The target is the long-chain acyl-CoA thioesterase FadM.

Target sequence: MQRFKEQHPIHTDITVAWADMDALQHVNNVVYLRYFEIARIDFLNKINQFDTIKPGDVGPVISENNIRYKRPVTFPDTLTVGITISDIKSDRFMMNYSVYSHAQQAVTTTGYSQVVMFDFKTGQKAAITEPLLSALHQFA

Starting minibinder sequence: SKAILEELARMFKMSFLMSSDNASEYIVEEIIEFLEEVKESIESGGSGEYGGENKEENIKYVEKMISLLKQKNRFEAMKVFVEWVEFLEN

The predicted pose of the binder on its target:
């Protein structure tokens, strides 16, 4: 746990709800996408990059997701979802997720999202903004 | 008045950060419901700066966004939202 939090300076705790499980009594695979959503929003808030933007501002759009399931998660549990950043390019970057199960004391699930910057005024892809670029390099 | 524009911007941004089409569609329905409330308020004279001389034009922007969102065209609806903000600022 302590090493996981050191490897993921930004992380989000999520309590597994009984309702998150499917008929096989493991967290439904699709629910992990919701855990990633929660962690992604929390990450952006913690780096002060999820401000209300004026229309026409450049903003992030998810273009791709991937999930790899190593061990099923069950209720009760607390998960710590860590995010790191990789593959920073002119108009996009990767968010990498790791899910640590407190009950199993292990990473159970990994994945990534490709994030593409988009100029909503023009409808075109755009460069990563300087404030965001600077913040992303701190977590690469 | 700025609160309406700020809330719309937040909801649009959230819809682009969801992991799935189903999650995005739930937020789009919330945007549509919010826009219908805004339209009704403008029509009834309850929305101050959105009424008056620009009432008809503001209603046109709102209706266009609703139509595009119902057609599952979030990007074009967001573009219309940008145009509406620029109209209101001028």
């Amino acid at each position: 746990m302590q090493r996981f939090k050191e490897q993921h300076p930004i992380h989000t705790d999520i309590t597994v709800a009984w309702a998150d499980m499917d008929a096989l009594q493991h967290v439904n695979n699709v629910v992990y996408l919701r855990y990633f959503e929660i962690a992604r929003i929390d990450f952006l808030n913690k780096i002060n990059q999820f401000d209300t933007i004026k229309p026409g501002d450049v903003g992030p759009v998810i273009s791709e997701n991937n999930i790899r399931y190593k061990r099923p998660v069950t209720f009760p549990d607390t998960l710590t979802v860590g995010i790191t950043i990789s593959d920073i390019k002119s108009d996009r970057f990767m968010m990498n997720y790791s899910v640590y199960s407190h009950a199993q004391q292990a990473v159970t699930t990994t994945g990534y999202s490709q994030v593409v910057m988009f100029d909503f005024k023009t409808g075109q892809k755009a460069a990563i903004t300087e404030p965001l670029l600077s913040a992303l390099h701190q977590f690469a | 008045s700025k609160a309406i524009l700020e809330e719309l911007a937040r909801m649009f941004k959230m819809s682009f950060l969801m992991s799935s089409d189903n999650a995005s569609e739930y937020i789009v329905e919330e945007i549509i419901e919010f826009l219908e409330e805004v339209k009704e308020s403008i029509e009834s004279g309850g929305s101050g700066e959105y009424g008056g001389e620009n009432k008809e034009e503001n209603i046109k922007y709102v209706e266009k966004m609703i139509s595009l969102l119902k057609q599952k065209n979030r990007f074009e609806a967001m573009k219309v939202f940008v145009e509406w903000v620029e109209f209101l600022e001028n």

All structures and binding changes described here are computed predictions, not experimental observations.

## Candidate 1: S19I and M78W

With binder substitutions S19I and M78W, predicted binding suffers greatly against the starting design, the initial reference. There, loop residue S19 hydrogen-bonds to target R40 and the L33 backbone, while M78 in helix 4 packs against target F120. Isoleucine lacks serine's hydroxyl and tryptophan adds bulk, so either could be responsible.

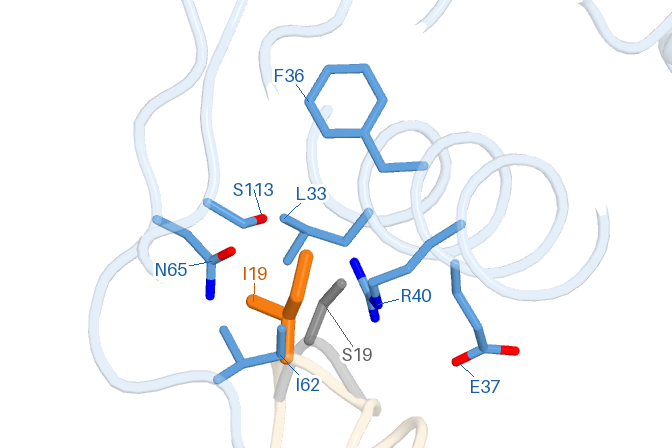
S19I near target L33, E37, R40 and N65, with the old side chain gray, the new one orange and target residues blue. In every panel, a dashed line is a polar contact in that particular model; the description keeps to bonds found in a majority of the models.

## Candidate 2: S19N and M78I

Think of S19N with M78I as a major downgrade to predicted binding. Asparagine is polar but may be too large for serine's place beside target R40, and branched isoleucine may fit target F120 less well than flexible methionine. No reliable pose is available to test either idea.

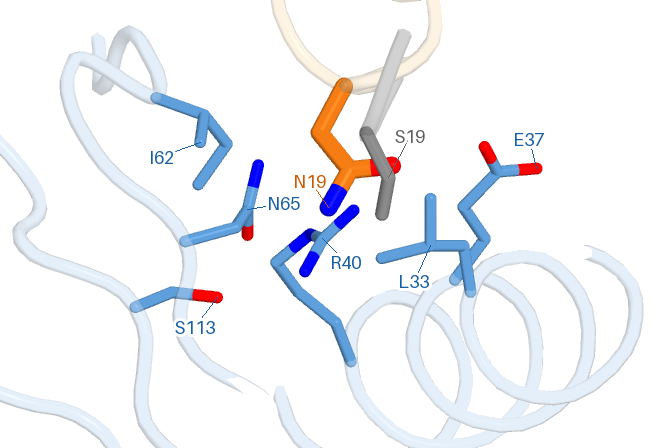
S19N laid onto the reference pose, near target E37, R40 and N65.

## Candidate 3: L17F and F75Q

The L17F and F75Q candidate has far lower predicted affinity than the reference. Binder L17 in helix 1 nestles among target I41, L44, F50, P60 and I62, and F75 in helix 4 meets target F118 and F120. A ring may crowd the first site, while glutamine gives up aromatic packing at the second.

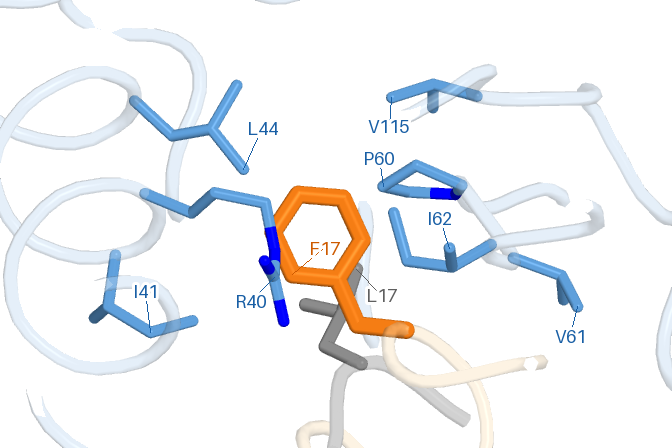
L17F among target I41, L44, P60 and I62.

## Candidate 4: E83D

With E83D, modelled binding suffers. The substitution shortens an acidic side chain in helix 4 that has no persistent target partner. The candidate's placement is uncertain, and the contacts do not explain the loss.

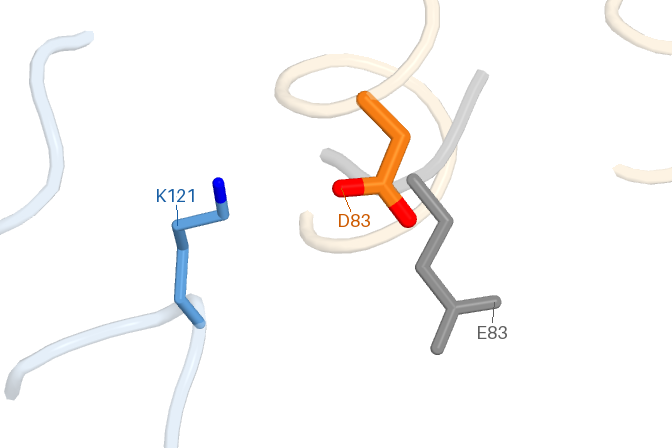
E83D shown with target K121.

## Candidate 5: S19L

S19L amounts to a downgrade in predicted binding. This candidate isolates the loop serine, whose side-chain hydrogen bonds leucine cannot reproduce. Although the new contacts are unresolved, the site beside target E37 and R40 appears to prefer a small polar residue.

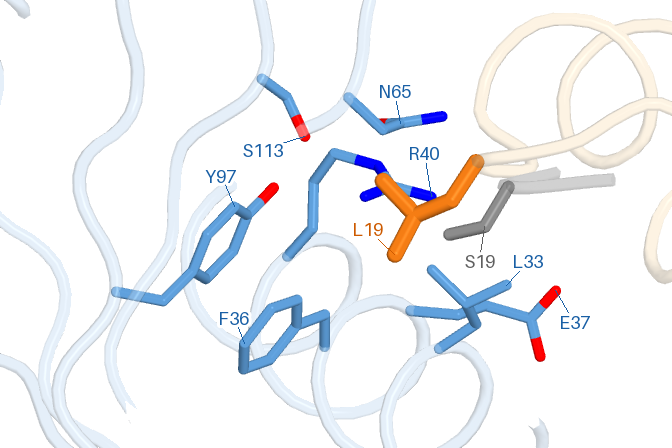
S19L near target L33, E37, R40 and N65.

## Candidate 6: K13E

For K13E, expected affinity is far below that of the reference. Binder K13 in helix 1 hydrogen-bonds to the backbone of target D51 and lies against T52 and I53. Glutamate cannot donate that bond, and its negative charge may be unwelcome near D51.

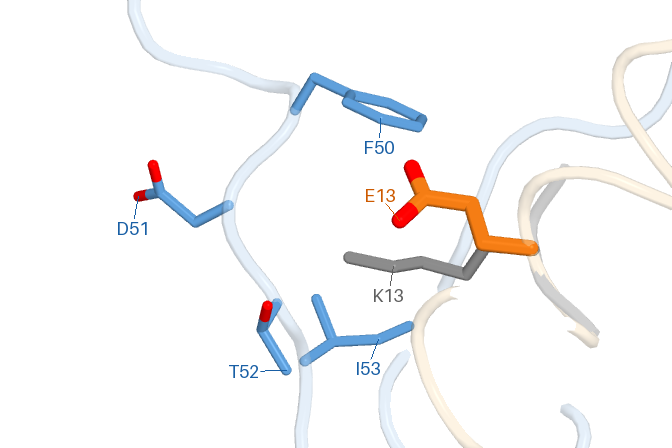
K13E laid onto the reference pose, beside target D51, T52 and I53.

## Candidate 7: A9L and L17E

When A9L and L17E are combined, predicted binding suffers severely. Binder A9 in helix 1 only grazes target T52 and I53, whereas L17 occupies a hydrophobic pocket. Burying a charge there is a likely cost, though the larger residue at position 9 may contribute.

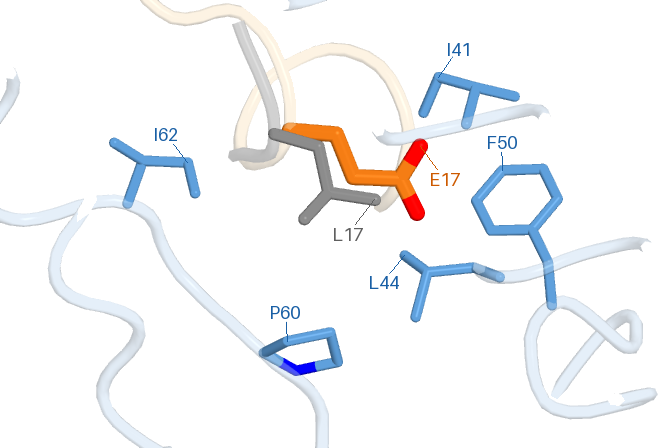
L17E laid onto the reference pose, among target I41, L44 and F50.

## Candidate 8: F16L

Consider F16L a large downgrade to modelled binding. Binder F16 in helix 1 rests against target V61 and F120, and its backbone hydrogen-bonds to that of target I62. Leucine remains hydrophobic, so the loss suggests that the ring's size and flat shape matter.

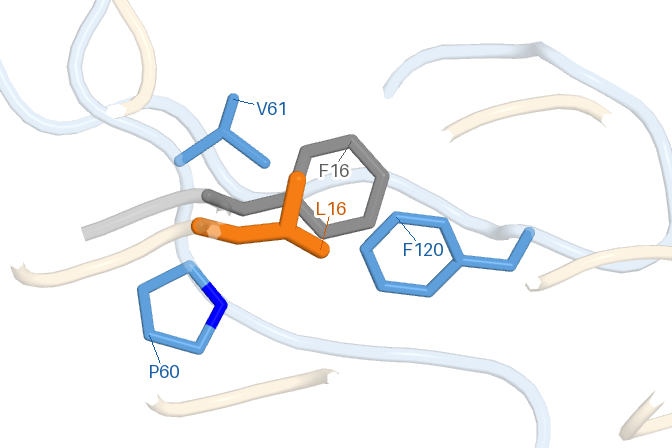
F16L beside target P60, V61 and F120.

## Candidate 9: M78F and F81W

The candidate carrying M78F and F81W has much lower computed affinity than the reference. In helix 4, M78 contacts target F120 and F81 contacts target P55. Both replacements are bulkier and may overfill this face, but their effects cannot be separated.

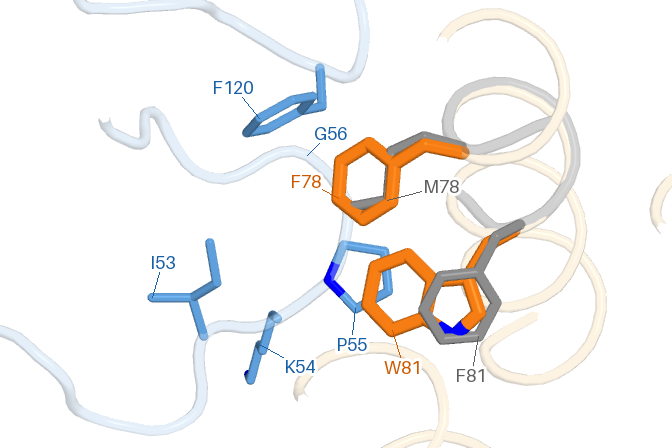
M78F and F81W laid onto the reference pose, near target P55 and F120.

## Candidate 10: E86G

In the case of E86G, predicted binding suffers sharply. Binder E86 forms a salt bridge with target K121, which glycine cannot make. Glycine's flexibility may also loosen the end of helix 4.

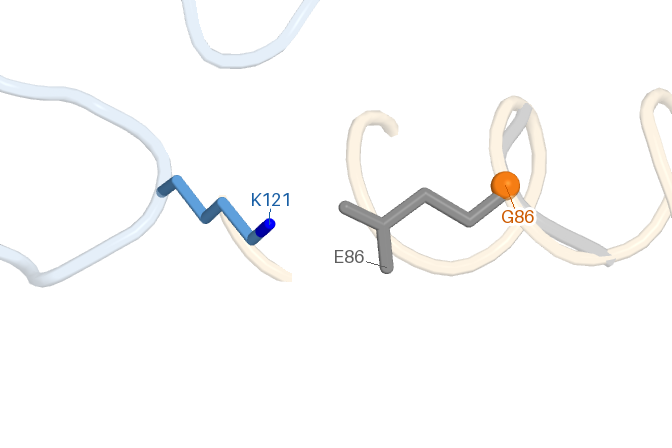
E86G laid onto the reference pose, beside target K121.

## Candidate 11: K13V

K13V represents a downgrade to expected binding. Valine has neither lysine's reach nor an amine to offer the backbone of target D51. Since a neutral replacement also loses ground, charge repulsion is probably not the only concern at this position.

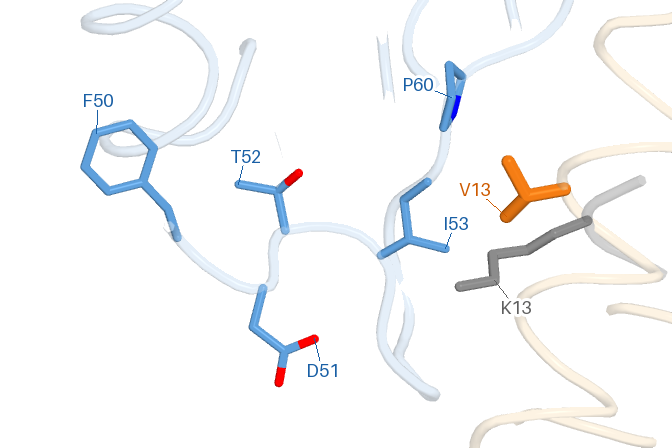
K13V near target F50, D51, T52 and I53.

## Candidate 12: E6K and S24I

With E6K and S24I, predicted affinity is higher than that of the reference, and this candidate takes its place. Neither position 6 in helix 1 nor position 24 in helix 2 holds a stable target contact, before or after.

Elsewhere, binder L17 gains packing against target R40, binder M18 meets target I41, and binder S19 gains a hydrogen bond to target N65. Binder S19 and V82 lose touch with target L33 and K121, respectively. The benefit may be indirect and cannot be assigned to either substitution.

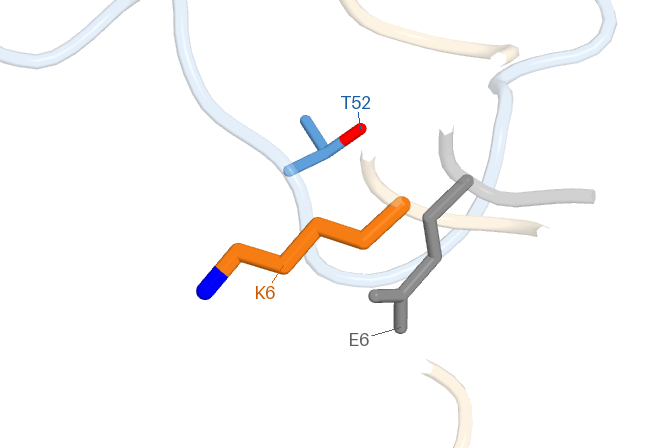
E6K shown with target T52.

## Candidate 13: K13R

With K13R, modelled binding improves, and the substitution is carried forward. In the current reference, K13 hydrogen-bonds to the backbone of target F50. Arginine keeps that bond and also packs against F50. Unlike glutamate or valine, it remains a long, positive hydrogen-bond donor, and its broader tip plausibly suits this target loop.

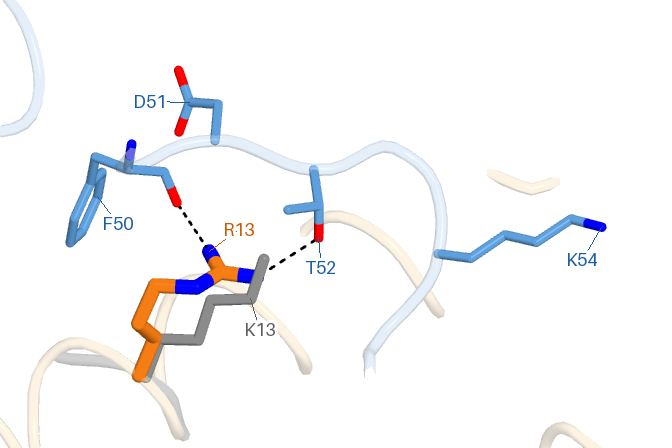
K13R beside target F50, D51 and T52.

## Candidate 14: M18E

Think of M18E as a downgrade to predicted binding, leaving the reference unchanged. Binder loop residue M18 lies against target E37 and I41. Glutamate loses I41 and puts a negative charge close to E37, while neighbouring binder S19 loses its contacts with target E37 and R40. Repulsion probably unsettles the loop, outweighing new packing by binder M78 and V82 on target P55, and by V82 on target K121.

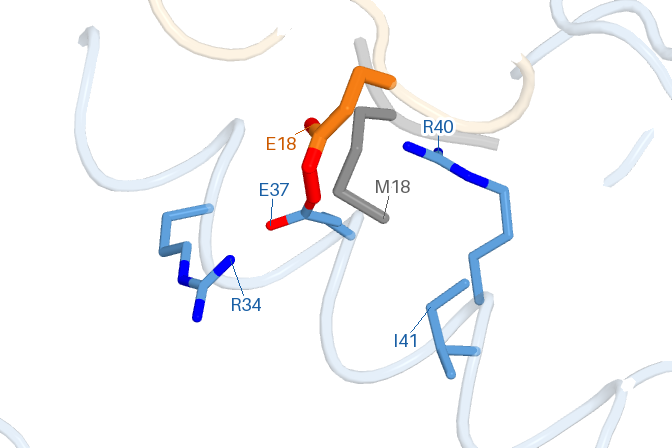
M18E near target E37, R40 and I41.

## Candidate 15: A9S and A23S

The A9S and A23S candidate has higher predicted affinity and becomes the reference. Binder A23 in helix 2 only brushes target E37, whereas serine hydrogen-bonds to it. Position 9 touches target P55 as either residue, and binder R13 loses its packing against target F50. The new bond is a plausible source of the gain, although neither substitution is tested alone.

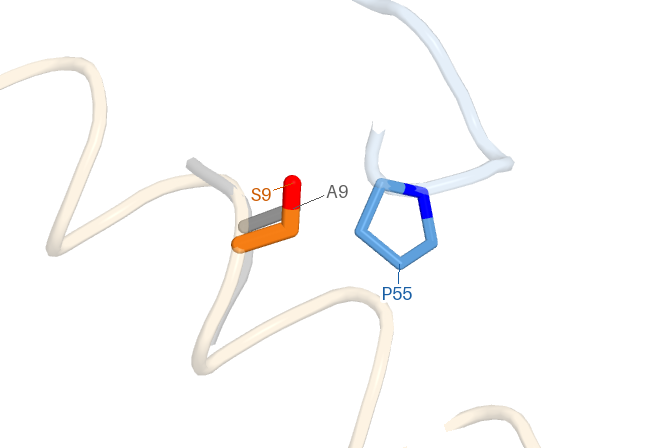
A9S beside target P55.

## Candidate 16: L17F

With L17F alone, computed binding suffers heavily. Leucine fits among target I41, L44, F50 and P60, while the phenylalanine candidate cannot be placed reliably. The pocket appears too tight for a rigid ring, which could also account for the loss in candidate 3.

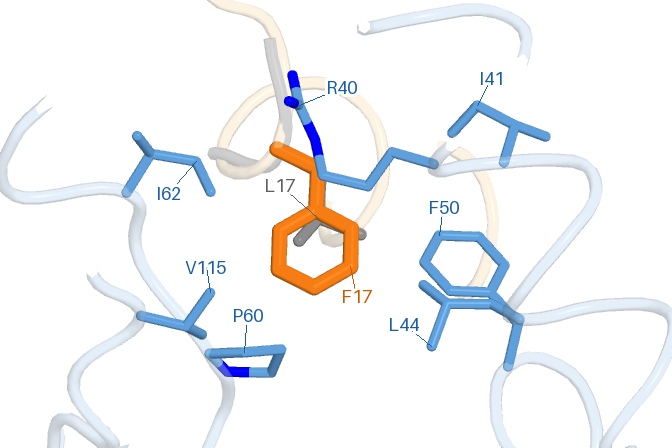
L17F among target I41, L44, F50 and P60.

## Candidate 17: R13K and L17F

R13K with L17F is a steep downgrade to predicted binding. Binder R13 now hydrogen-bonds to the backbone of target T52, and restoring lysine undoes an earlier gain. L17F already produces a large loss alone, so crowding of its pocket may be explanation enough.

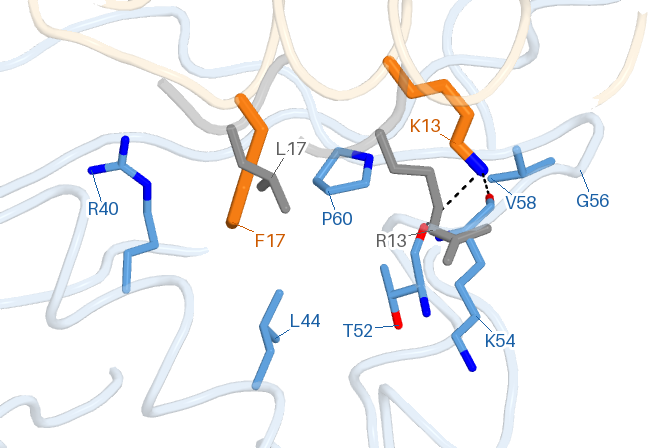
L17F and R13K near target R40, L44, T52 and P60.

## Candidate 18: F16I and S19Y

For F16I with S19Y, expected affinity is far lower than for the reference. Isoleucine removes the ring that meets target V61 and F120, and tyrosine adds bulk where serine hydrogen-bonds to target R40 and N65. Both echo earlier losses at these positions, but their shares are unknown.

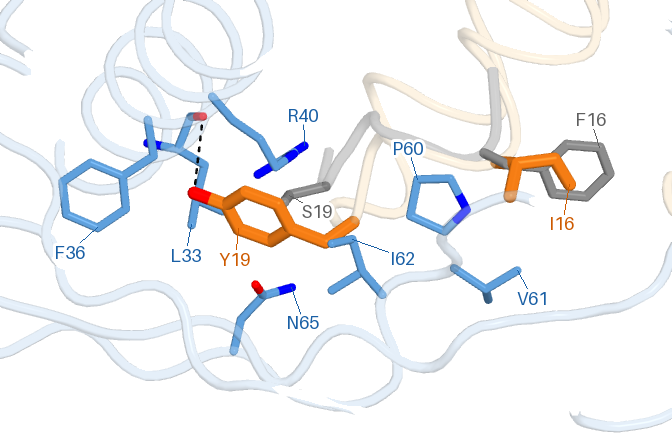
S19Y and F16I near target R40, V61, I62 and N65.

## What the predictions favor

The best design is candidate 15, which carries E6K, A9S, K13R, A23S and S24I. It is predicted to bind far better than the starting design, with moderate confidence in the modelled interface.

Final sequence: SKAILKELSRMFRMSFLMSSDNSIEYIVEEIIEFLEEVKESIESGGSGEYGGENKEENIKYVEKMISLLKQKNRFEAMKVFVEWVEFLEN

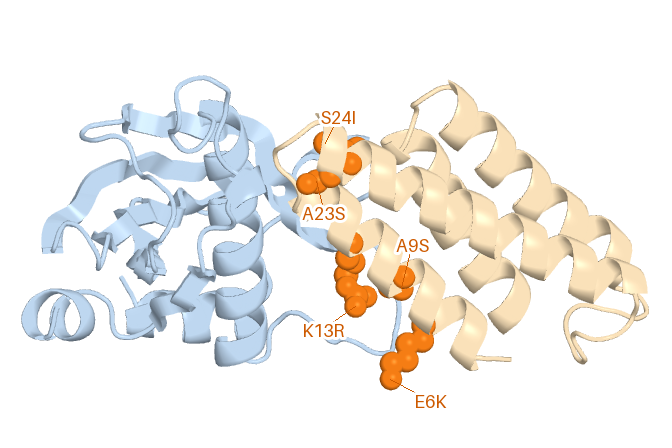
The final complex, with the target pale blue, the binder pale orange and side chains that differ from the start as orange spheres.

Against FadM, the predictions favor a closely fitted hydrophobic centre: leucine at binder position 17 for the pocket of target I41, L44, F50 and P60, and phenylalanine at 16 against target V61 and F120. Binder M14 adds packing on target I41 and F50. In helix 4, F75 and M78 cover target F120, while F81 and V85 meet target P55.

Around this centre, they favor specific polar partners. Binder position 13 prefers a long, positive donor for the target loop backbone, with arginine the best of those tried. Serine suits position 19, beside target E37, R40 and N65, and glutamate at 86 pairs with target K121. Serine at 23 offers a further bond to target E37, though it, like binder K6, S9 and I24, is supported only as part of a pair.

The predictions argue against a ring at binder position 17, loss of the ring at 16, larger residues at 19, valine at 13 and glycine at 86. They also disfavor glutamate at 13 or 18 and, on the weaker evidence of combined substitutions, a charge at 17 or extra bulk at 78 and 81.